A minibinder for a urease accessory protein

The target is a urease accessory protein from Nitrososphaerota, or possibly one domain of it.

Target sequence: MSDHEFHLMQLADSFFPSGMFGLSGGLESFVKSGRIRSRNDVLCFIQNQMNFQLVPFDCAVLSAVMNAAKKGDFAGAAAADNQCYSLKLIKEVRTASTRSGRQLLYCLVHMTNDRFAKKMYSQVETKRSAGTYPACLAVAANALGIPKKSAIRMMLYSYCVSVVGAAVRLGIISHIEGQGLLTQLARDVNSAKVRRNISELWQLTPLAEIMQMQHERAELRMFIT

Starting binder sequence: MKILTAEELEELVEKNHKKIEKYLDKFSDEEKKAYKEHKKEYLKDVREFNKRYEEFMKEYKKE

The two are predicted to dock like this:
């Protein structure tokens, strides 16, 4: 096993203290509104979010920041991070992203002596950079020698696990059905393609975005998102 | 990735809000209200952050 494969598993693991496992990825509002009731509904929700939100937006940011970090281009990484922050329109999504990103960077600077990572952490701590999760994961992947394709797959995997886990806790599927869903989603994760040009950042999930705006105003919530 | 000015970023943000607005007539009054409150909060939070970020970028480029 190569060193970066171990670190990939370390970052994706539920033991890693990023706070990712407390998130529903937007699922909770859909279940409460009656829009998601079955295993197939959960599958379609995840596929839609991957195709029209994560791949064209979050993964594109991750790719851009990895390119910048590889070149030592901190201004480029900071710009991509800021654009990611500003375009995450829903406050609780934005807050969850920066909370997870900050925790990841905190752990990372205790795991490695990477100068780029230490500078990013310093800028996030002084509120000069947002520290969105896609940007922070990109910095971590670069510091740990994780290939871009593997980092993209890990981020998509983590999203799938969070949403499937939420579906189990909300009673939509059993934990065994959840494993079946994850196995099925492996094809979507493995086939995901991120365009190279970050200037083509886009997202188009208006129903999910409106549901998340309602979620952040709800009094009774099981999940942070 | 292109480094955007604060003004260019605000224009891009408004474009993204307009994408959502195209679908608002398909939502309940409560859902429309949630969107309206969201947009008000968004403009306050993100504009303040973008001002600090732009000052940082000016100082960073001087170095």

All structures and binding changes here are computed rather than measured, reflecting how a model judges each variant's interface.

Round 1 tries Glu37Lys, which the calculation disfavors relative to the starting design. Glu37, on the binder's second helix, only grazes target Arg217. Lysine puts a positive charge beside that arginine, and binder Glu41 loses its salt bridge to it. Charge repulsion is the likely cause.

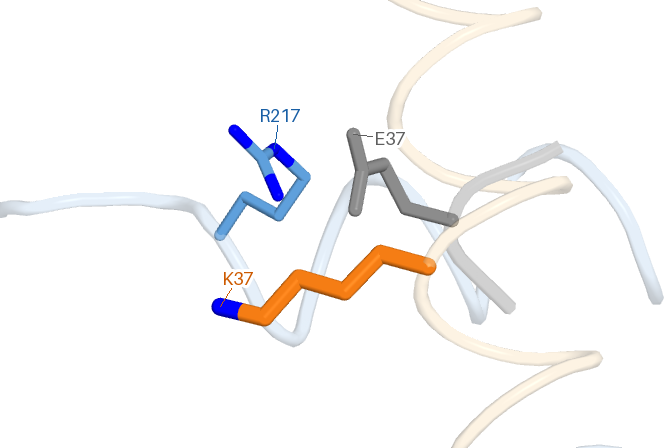
Glu37Lys beside target Arg217, with the old side chain in gray, the new one in orange and the target in blue. These views use one predicted model apiece and draw its polar contacts as dashes; the text follows the consensus of the predictions, so the two can differ.

In round 2, Asn16Arg leaves the calculation essentially unmoved. On the first helix, the asparagine rests against target Leu87 and hydrogen-bonds to Gln203. Arginine instead bonds to the Leu87 backbone, touches target Leu89 and Gln203, and forms a salt bridge with Glu209. These interactions seem merely to replace the old ones, and the starting design stays.

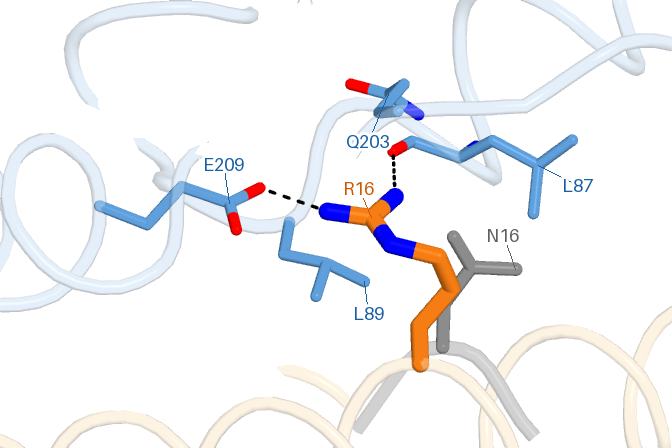
Asn16Arg with target Leu87, Leu89, Gln203 and Glu209.

Round 3 brings His38Ala, which is favored and becomes the running best. The histidine, on the second helix, contacts target Leu89 and Met213 and hydrogen-bonds to the Leu89 backbone. Alanine keeps only Met213, but salt bridges appear between binder Glu37 and target Arg217, and between binder Glu41 and target Lys91. A smaller side chain may let the helix settle so that its neighbors reach their partners.

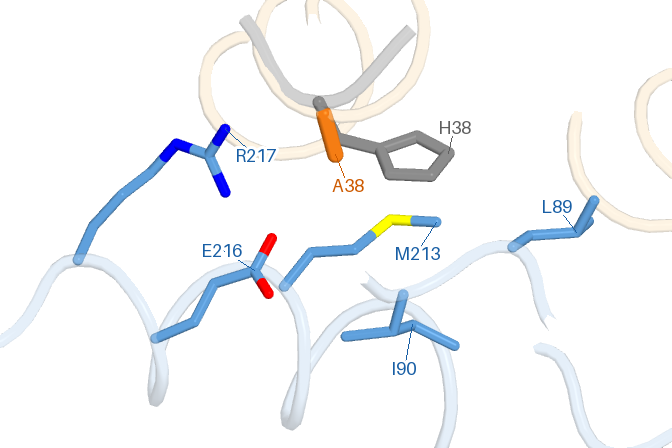
His38Ala among target Leu89, Ile90, Met213, Glu216 and Arg217.

Glu37Arg, in round 4, is disfavored against the new running best. The arginine lies against target Arg217, replacing a salt bridge with two neighboring positive charges. As with lysine, the result suggests that this site prefers an acidic partner.

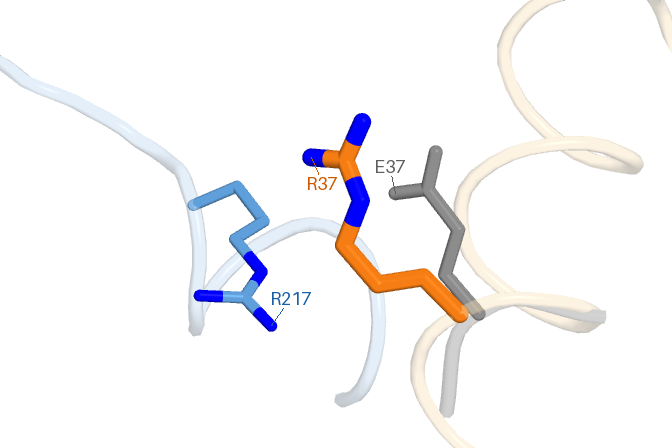
Glu37Arg next to target Arg217.

Round 5 tests Ala34Leu, and the calculation disfavors it. Both side chains reach target Gln214 from the second helix, so the added bulk finds no new partner. Meanwhile the first helix loses contacts, including the hydrogen bond from binder Asn16 to target Gln203, perhaps because leucine shifts how the binder sits.

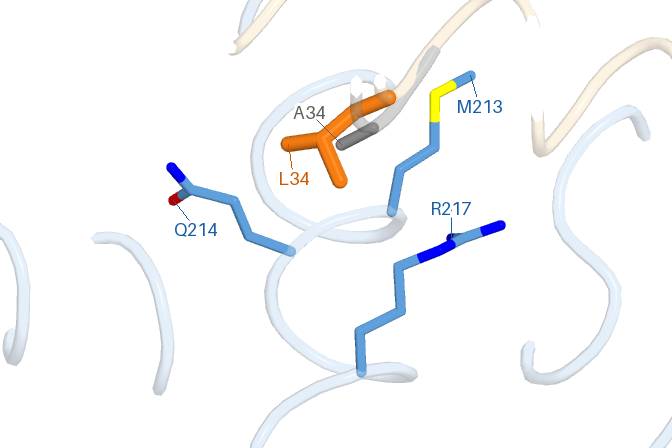
Ala34Leu with target Met213, Gln214 and Arg217.

Ala38Val follows in round 6 and is strongly disfavored. Valine keeps target Met213 and regains Leu89, but binder Ile20 parts from target Ile210, and binder Ala34 from target Gln214. Valine branches close to the backbone and suits helices less well than alanine, so it probably fits poorly in this spot.

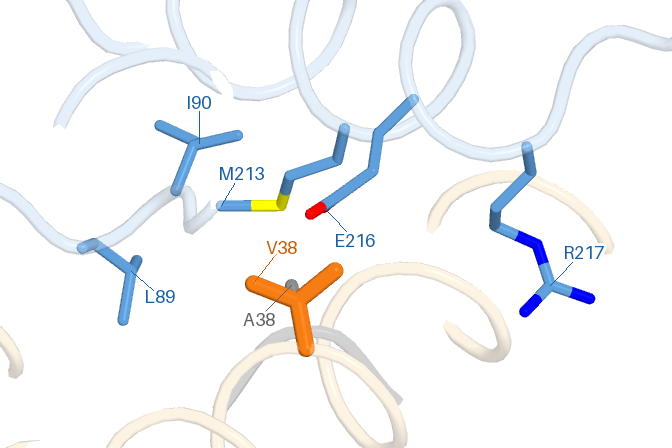
Ala38Val amid target Leu89, Ile90, Met213, Glu216 and Arg217.

Round 7 combines Leu9Asn + Val13Tyr + Ala34Glu, a set the calculation heavily disfavors. In the running best, binder Leu9 and Val13 both lean on target Ser86, Leu9 also meets target Gln83, and binder Ala34 meets target Gln214. The variant cannot be placed reliably, so its contacts are unknown and no single substitution can be blamed.

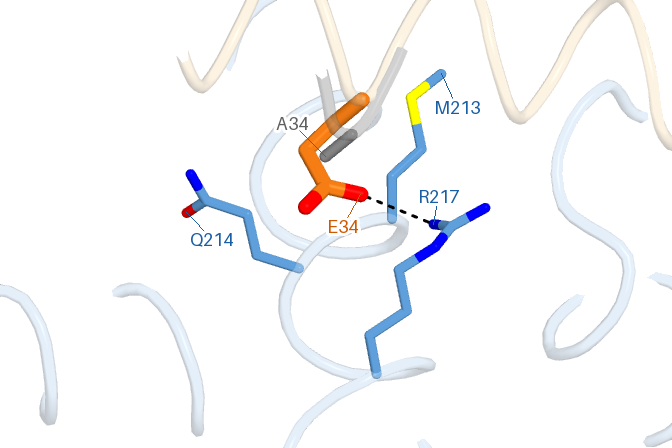
Ala34Glu near target Met213, Gln214 and Arg217.

In round 8, Ala6Ser is favored and joins His38Ala in the running best. Neither side chain at this first-helix position holds a lasting contact with the target. Farther away, binder Asn50 gains a hydrogen bond to target Asn82, and binder Phe49 reaches target Ser129. Any effect seems indirect, since local contacts do not explain it.

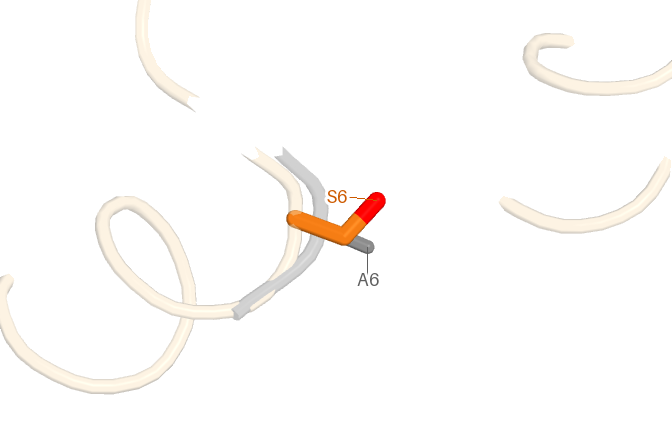
Ala6Ser, with no target residue near enough to draw.

Round 9, Tyr53Phe, makes no appreciable difference and is not kept. The second-helix ring still lies against target Ala78 and Asn82, and now touches Ala79 too. The hydroxyl appears dispensable.

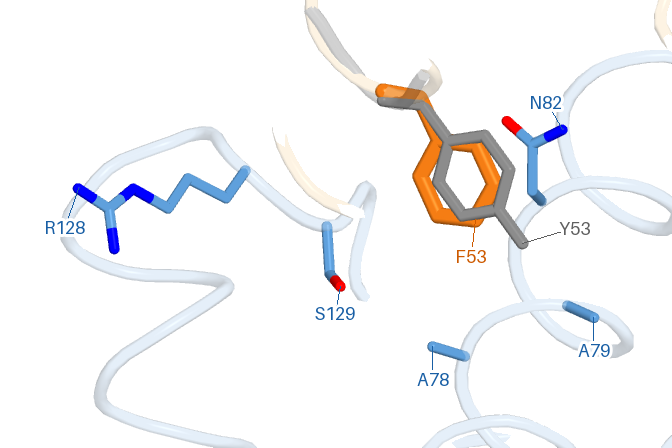
Tyr53Phe with target Ala78, Ala79, Asn82, Arg128 and Ser129.

Phe27Ile + Ala38Phe + Phe49Leu is strongly disfavored in round 10. Beforehand, binder Phe27 covers target Leu207 and Ile210, binder Ala38 meets target Met213, and binder Phe49 nestles against target Tyr85, Ser129 and Ala130. Afterward, no trustworthy arrangement of the complex emerges. Crowding at position 38 would fit the earlier rounds, but this combination cannot establish it.

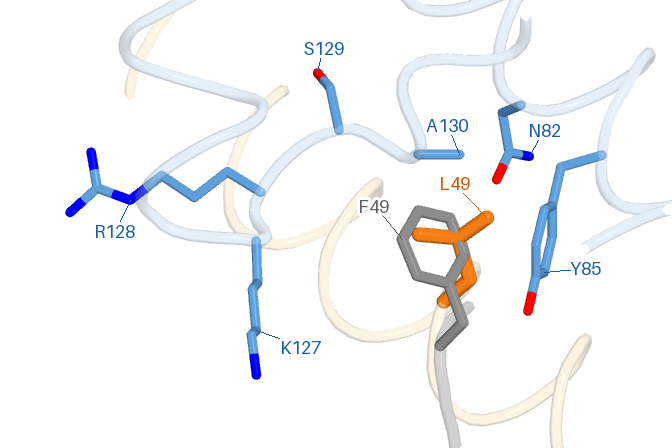
Phe49Leu with nearby target residues, including Asn82, Tyr85, Ser129 and Ala130.

Round 11 makes Leu4Phe, and the calculation disfavors it by a wide margin. In the binder's N-terminal loop, either side chain touches target Gln83. A rigid ring may fit less comfortably than leucine, though the unchanged contacts leave so large a penalty unexplained.

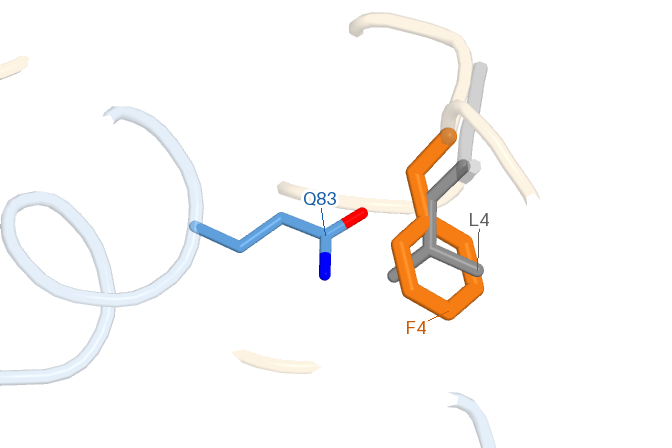
Leu4Phe beside target Gln83.

In round 12, His17Leu + Ala38Arg + Tyr42Asn is strongly disfavored. Binder position 17 keeps its contact with target Leu89. The new arginine forms a salt bridge with target Glu216 but also approaches the positive Lys91 and Arg217. Binder position 42 gives up target Ser86 and hydrogen-bonds to Arg94 and the backbone of Leu89 and Lys91. Bulk and charge at position 38 are plausible culprits, although their effect is not isolated.

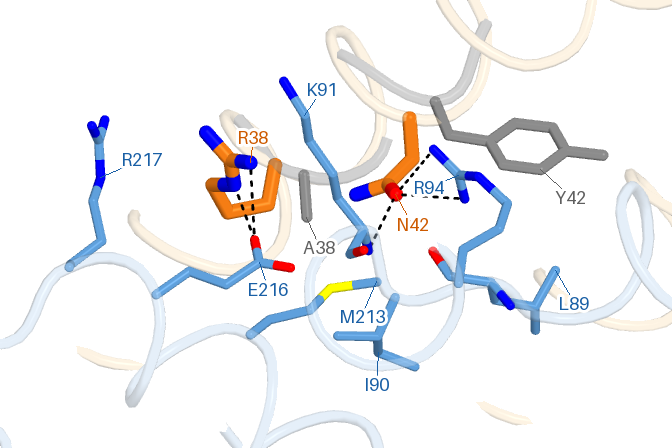
Ala38Arg + Tyr42Asn with target Leu89, Lys91, Arg94, Met213, Glu216 and Arg217.

Met57Leu, the substitution in round 13, is disfavored. Late in the second helix, methionine reaches target Ala75, whereas leucine finds no stable partner. Binder Val46 also loses target Ser86 and Arg94. The longer, more flexible methionine may help hold this end in place.

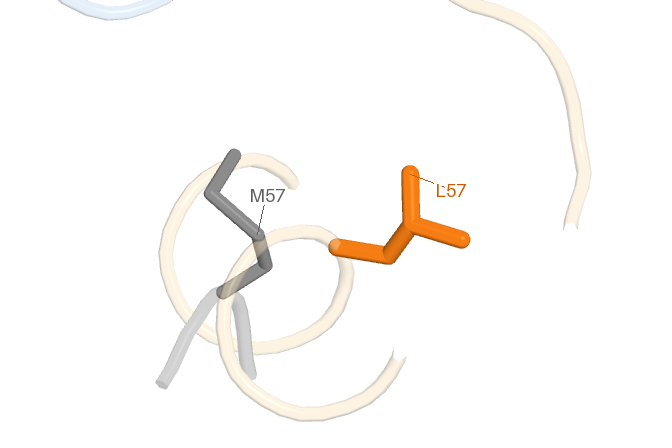
Met57Leu, with the old binder overlaid on the new pose and no target residue close enough to draw.

Round 14 tries Leu4Trp, which the calculation disfavors. Tryptophan keeps the contact with target Gln83 and adds a hydrogen bond to it, while distant binder Tyr60 loses one to target Lys119. The new bond may explain why the penalty is milder than for phenylalanine, but neither ring matches leucine.

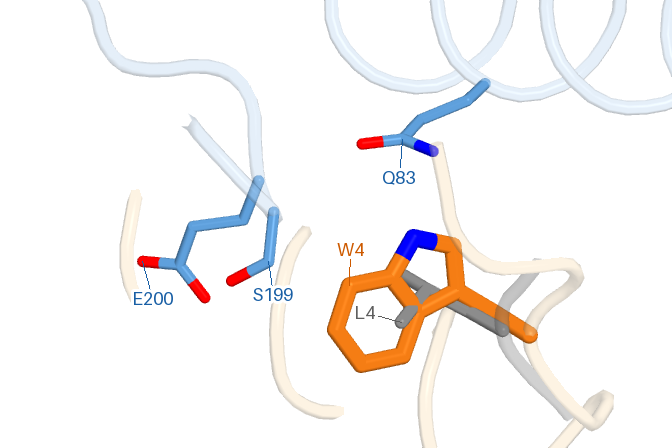
Leu4Trp with target Gln83, Ser199 and Glu200.

In round 15, Phe27Ile alone comes out about level with the running best and is not adopted. From the loop between the helices, isoleucine keeps target Ile210 but loses Leu207, while binder Ile20 gains target Pro206. A smaller hydrophobic residue seems adequate, so the round 10 result probably involves the other substitutions.

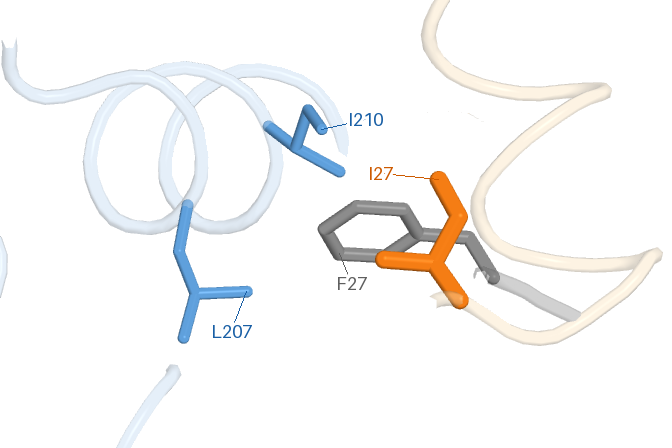
Phe27Ile beside target Leu207 and Ile210.

Ile20Thr is disfavored by the calculation in round 16. On the first helix, isoleucine lies against target Glu209 and Ile210. Threonine hydrogen-bonds to Glu209 and touches target Pro206, but leaves Ile210. The polar bond apparently does not repay the lost hydrophobic packing.

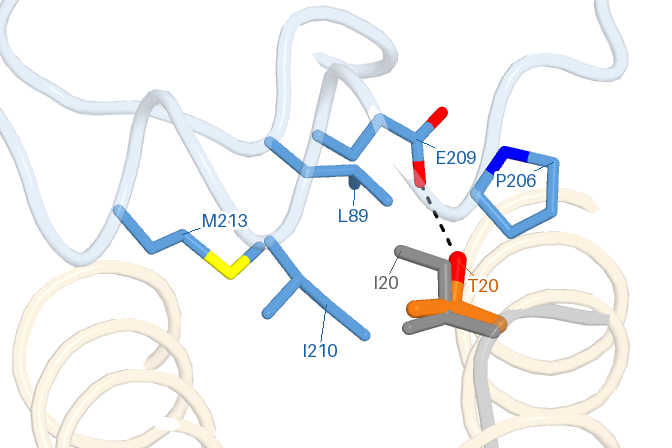
Ile20Thr with target Leu89, Pro206, Glu209, Ile210 and Met213.

Round 17 introduces Ala34Glu + Glu41Asp + Arg47Lys, and the calculation sharply disfavors the trio. Binder position 34 still touches target Gln214, and position 47 has no consistent partner either way. The shorter aspartate loses the salt bridges to target Lys91 and Arg217 while staying near the negative Glu216. Losing attraction while keeping repulsion is a plausible cause, though bulk at position 34 may contribute.

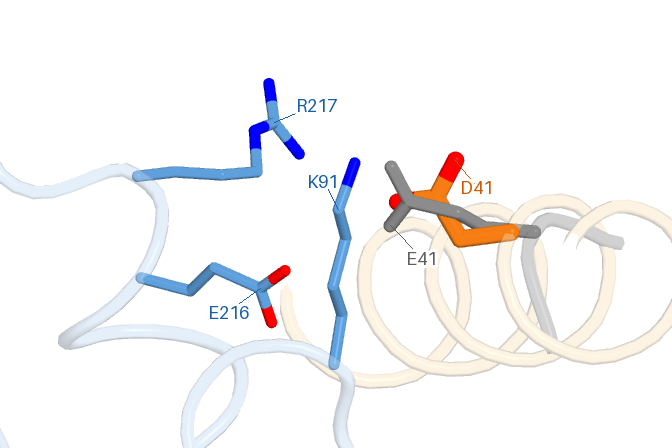
Glu41Asp among target Lys91, Glu216 and Arg217.

In round 18, Asp29Glu + Tyr42Asn + Phe56Leu is favored, and all three second-helix substitutions are kept. Position 29 remains without a persistent target contact. The asparagine preserves tyrosine's hydrogen bond to the target Ser86 backbone and its contact with Leu89, while the leucine keeps target Gln123 and Arg128 but loses Phe74. Elsewhere, binder Asn16 gains packing against target Leu87 and Leu89, and binder Glu41 loses its bridge to target Lys91. Smaller side chains may ease the fit, but the credit belongs to the set.

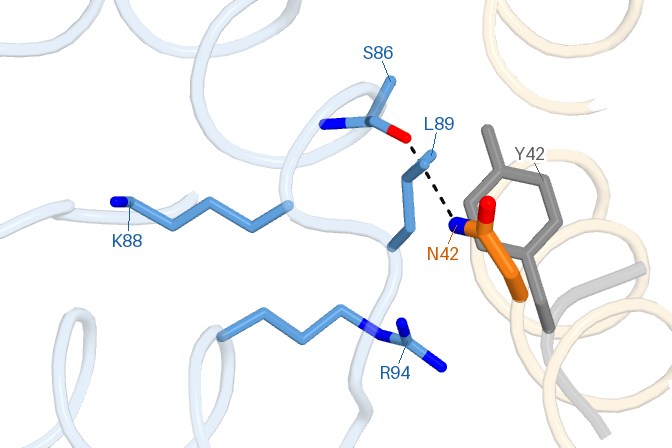
Tyr42Asn with target Ser86, Lys88, Leu89 and Arg94.

The best design overall carries Ala6Ser + Asp29Glu + His38Ala + Tyr42Asn + Phe56Leu. The calculation strongly favors it over the start, and its interface is predicted with confidence.

Final binder sequence: MKILTSEELEELVEKNHKKIEKYLDKFSEEEKKAYKEAKKENLKDVREFNKRYEELMKEYKKE

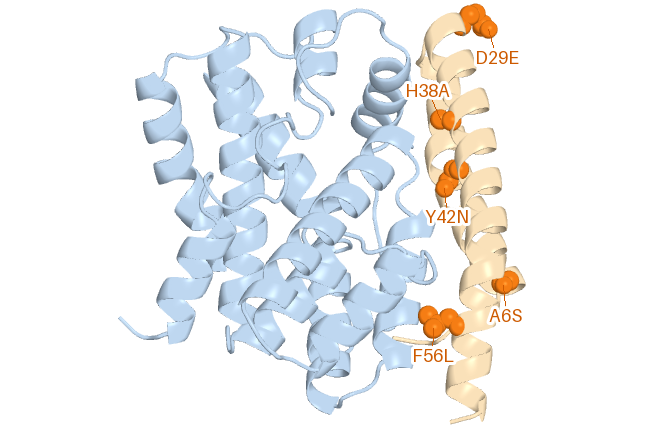
The final complex, with the target in pale blue, the binder in pale orange and side chains that differ from the start as orange spheres.

Against this target, the predictions favor hydrophobic side chains that reach their partners without crowding. On the binder, that means leucine rather than an aromatic ring at position 4 against target Gln83, isoleucine rather than threonine at 20 against target Ile210, and methionine at 57 against target Ala75. Position 27 accepts phenylalanine or isoleucine, and 53 accepts tyrosine or phenylalanine. Binder Leu9, Val13 and Phe49 also line the modelled interface, and position 42 bonds to the target Ser86 backbone, though none is tested alone.

Where the second helix passes target Met213 and Gln214, the predictions favor small residues, with alanine at binder positions 34 and 38. Beside them, they favor glutamates at 37 and 41, long enough to reach target Arg217. The changes to avoid are bulk at 34 or 38, positive charge near target Arg217, and trading hydrophobic packing at 20 for a hydrogen bond.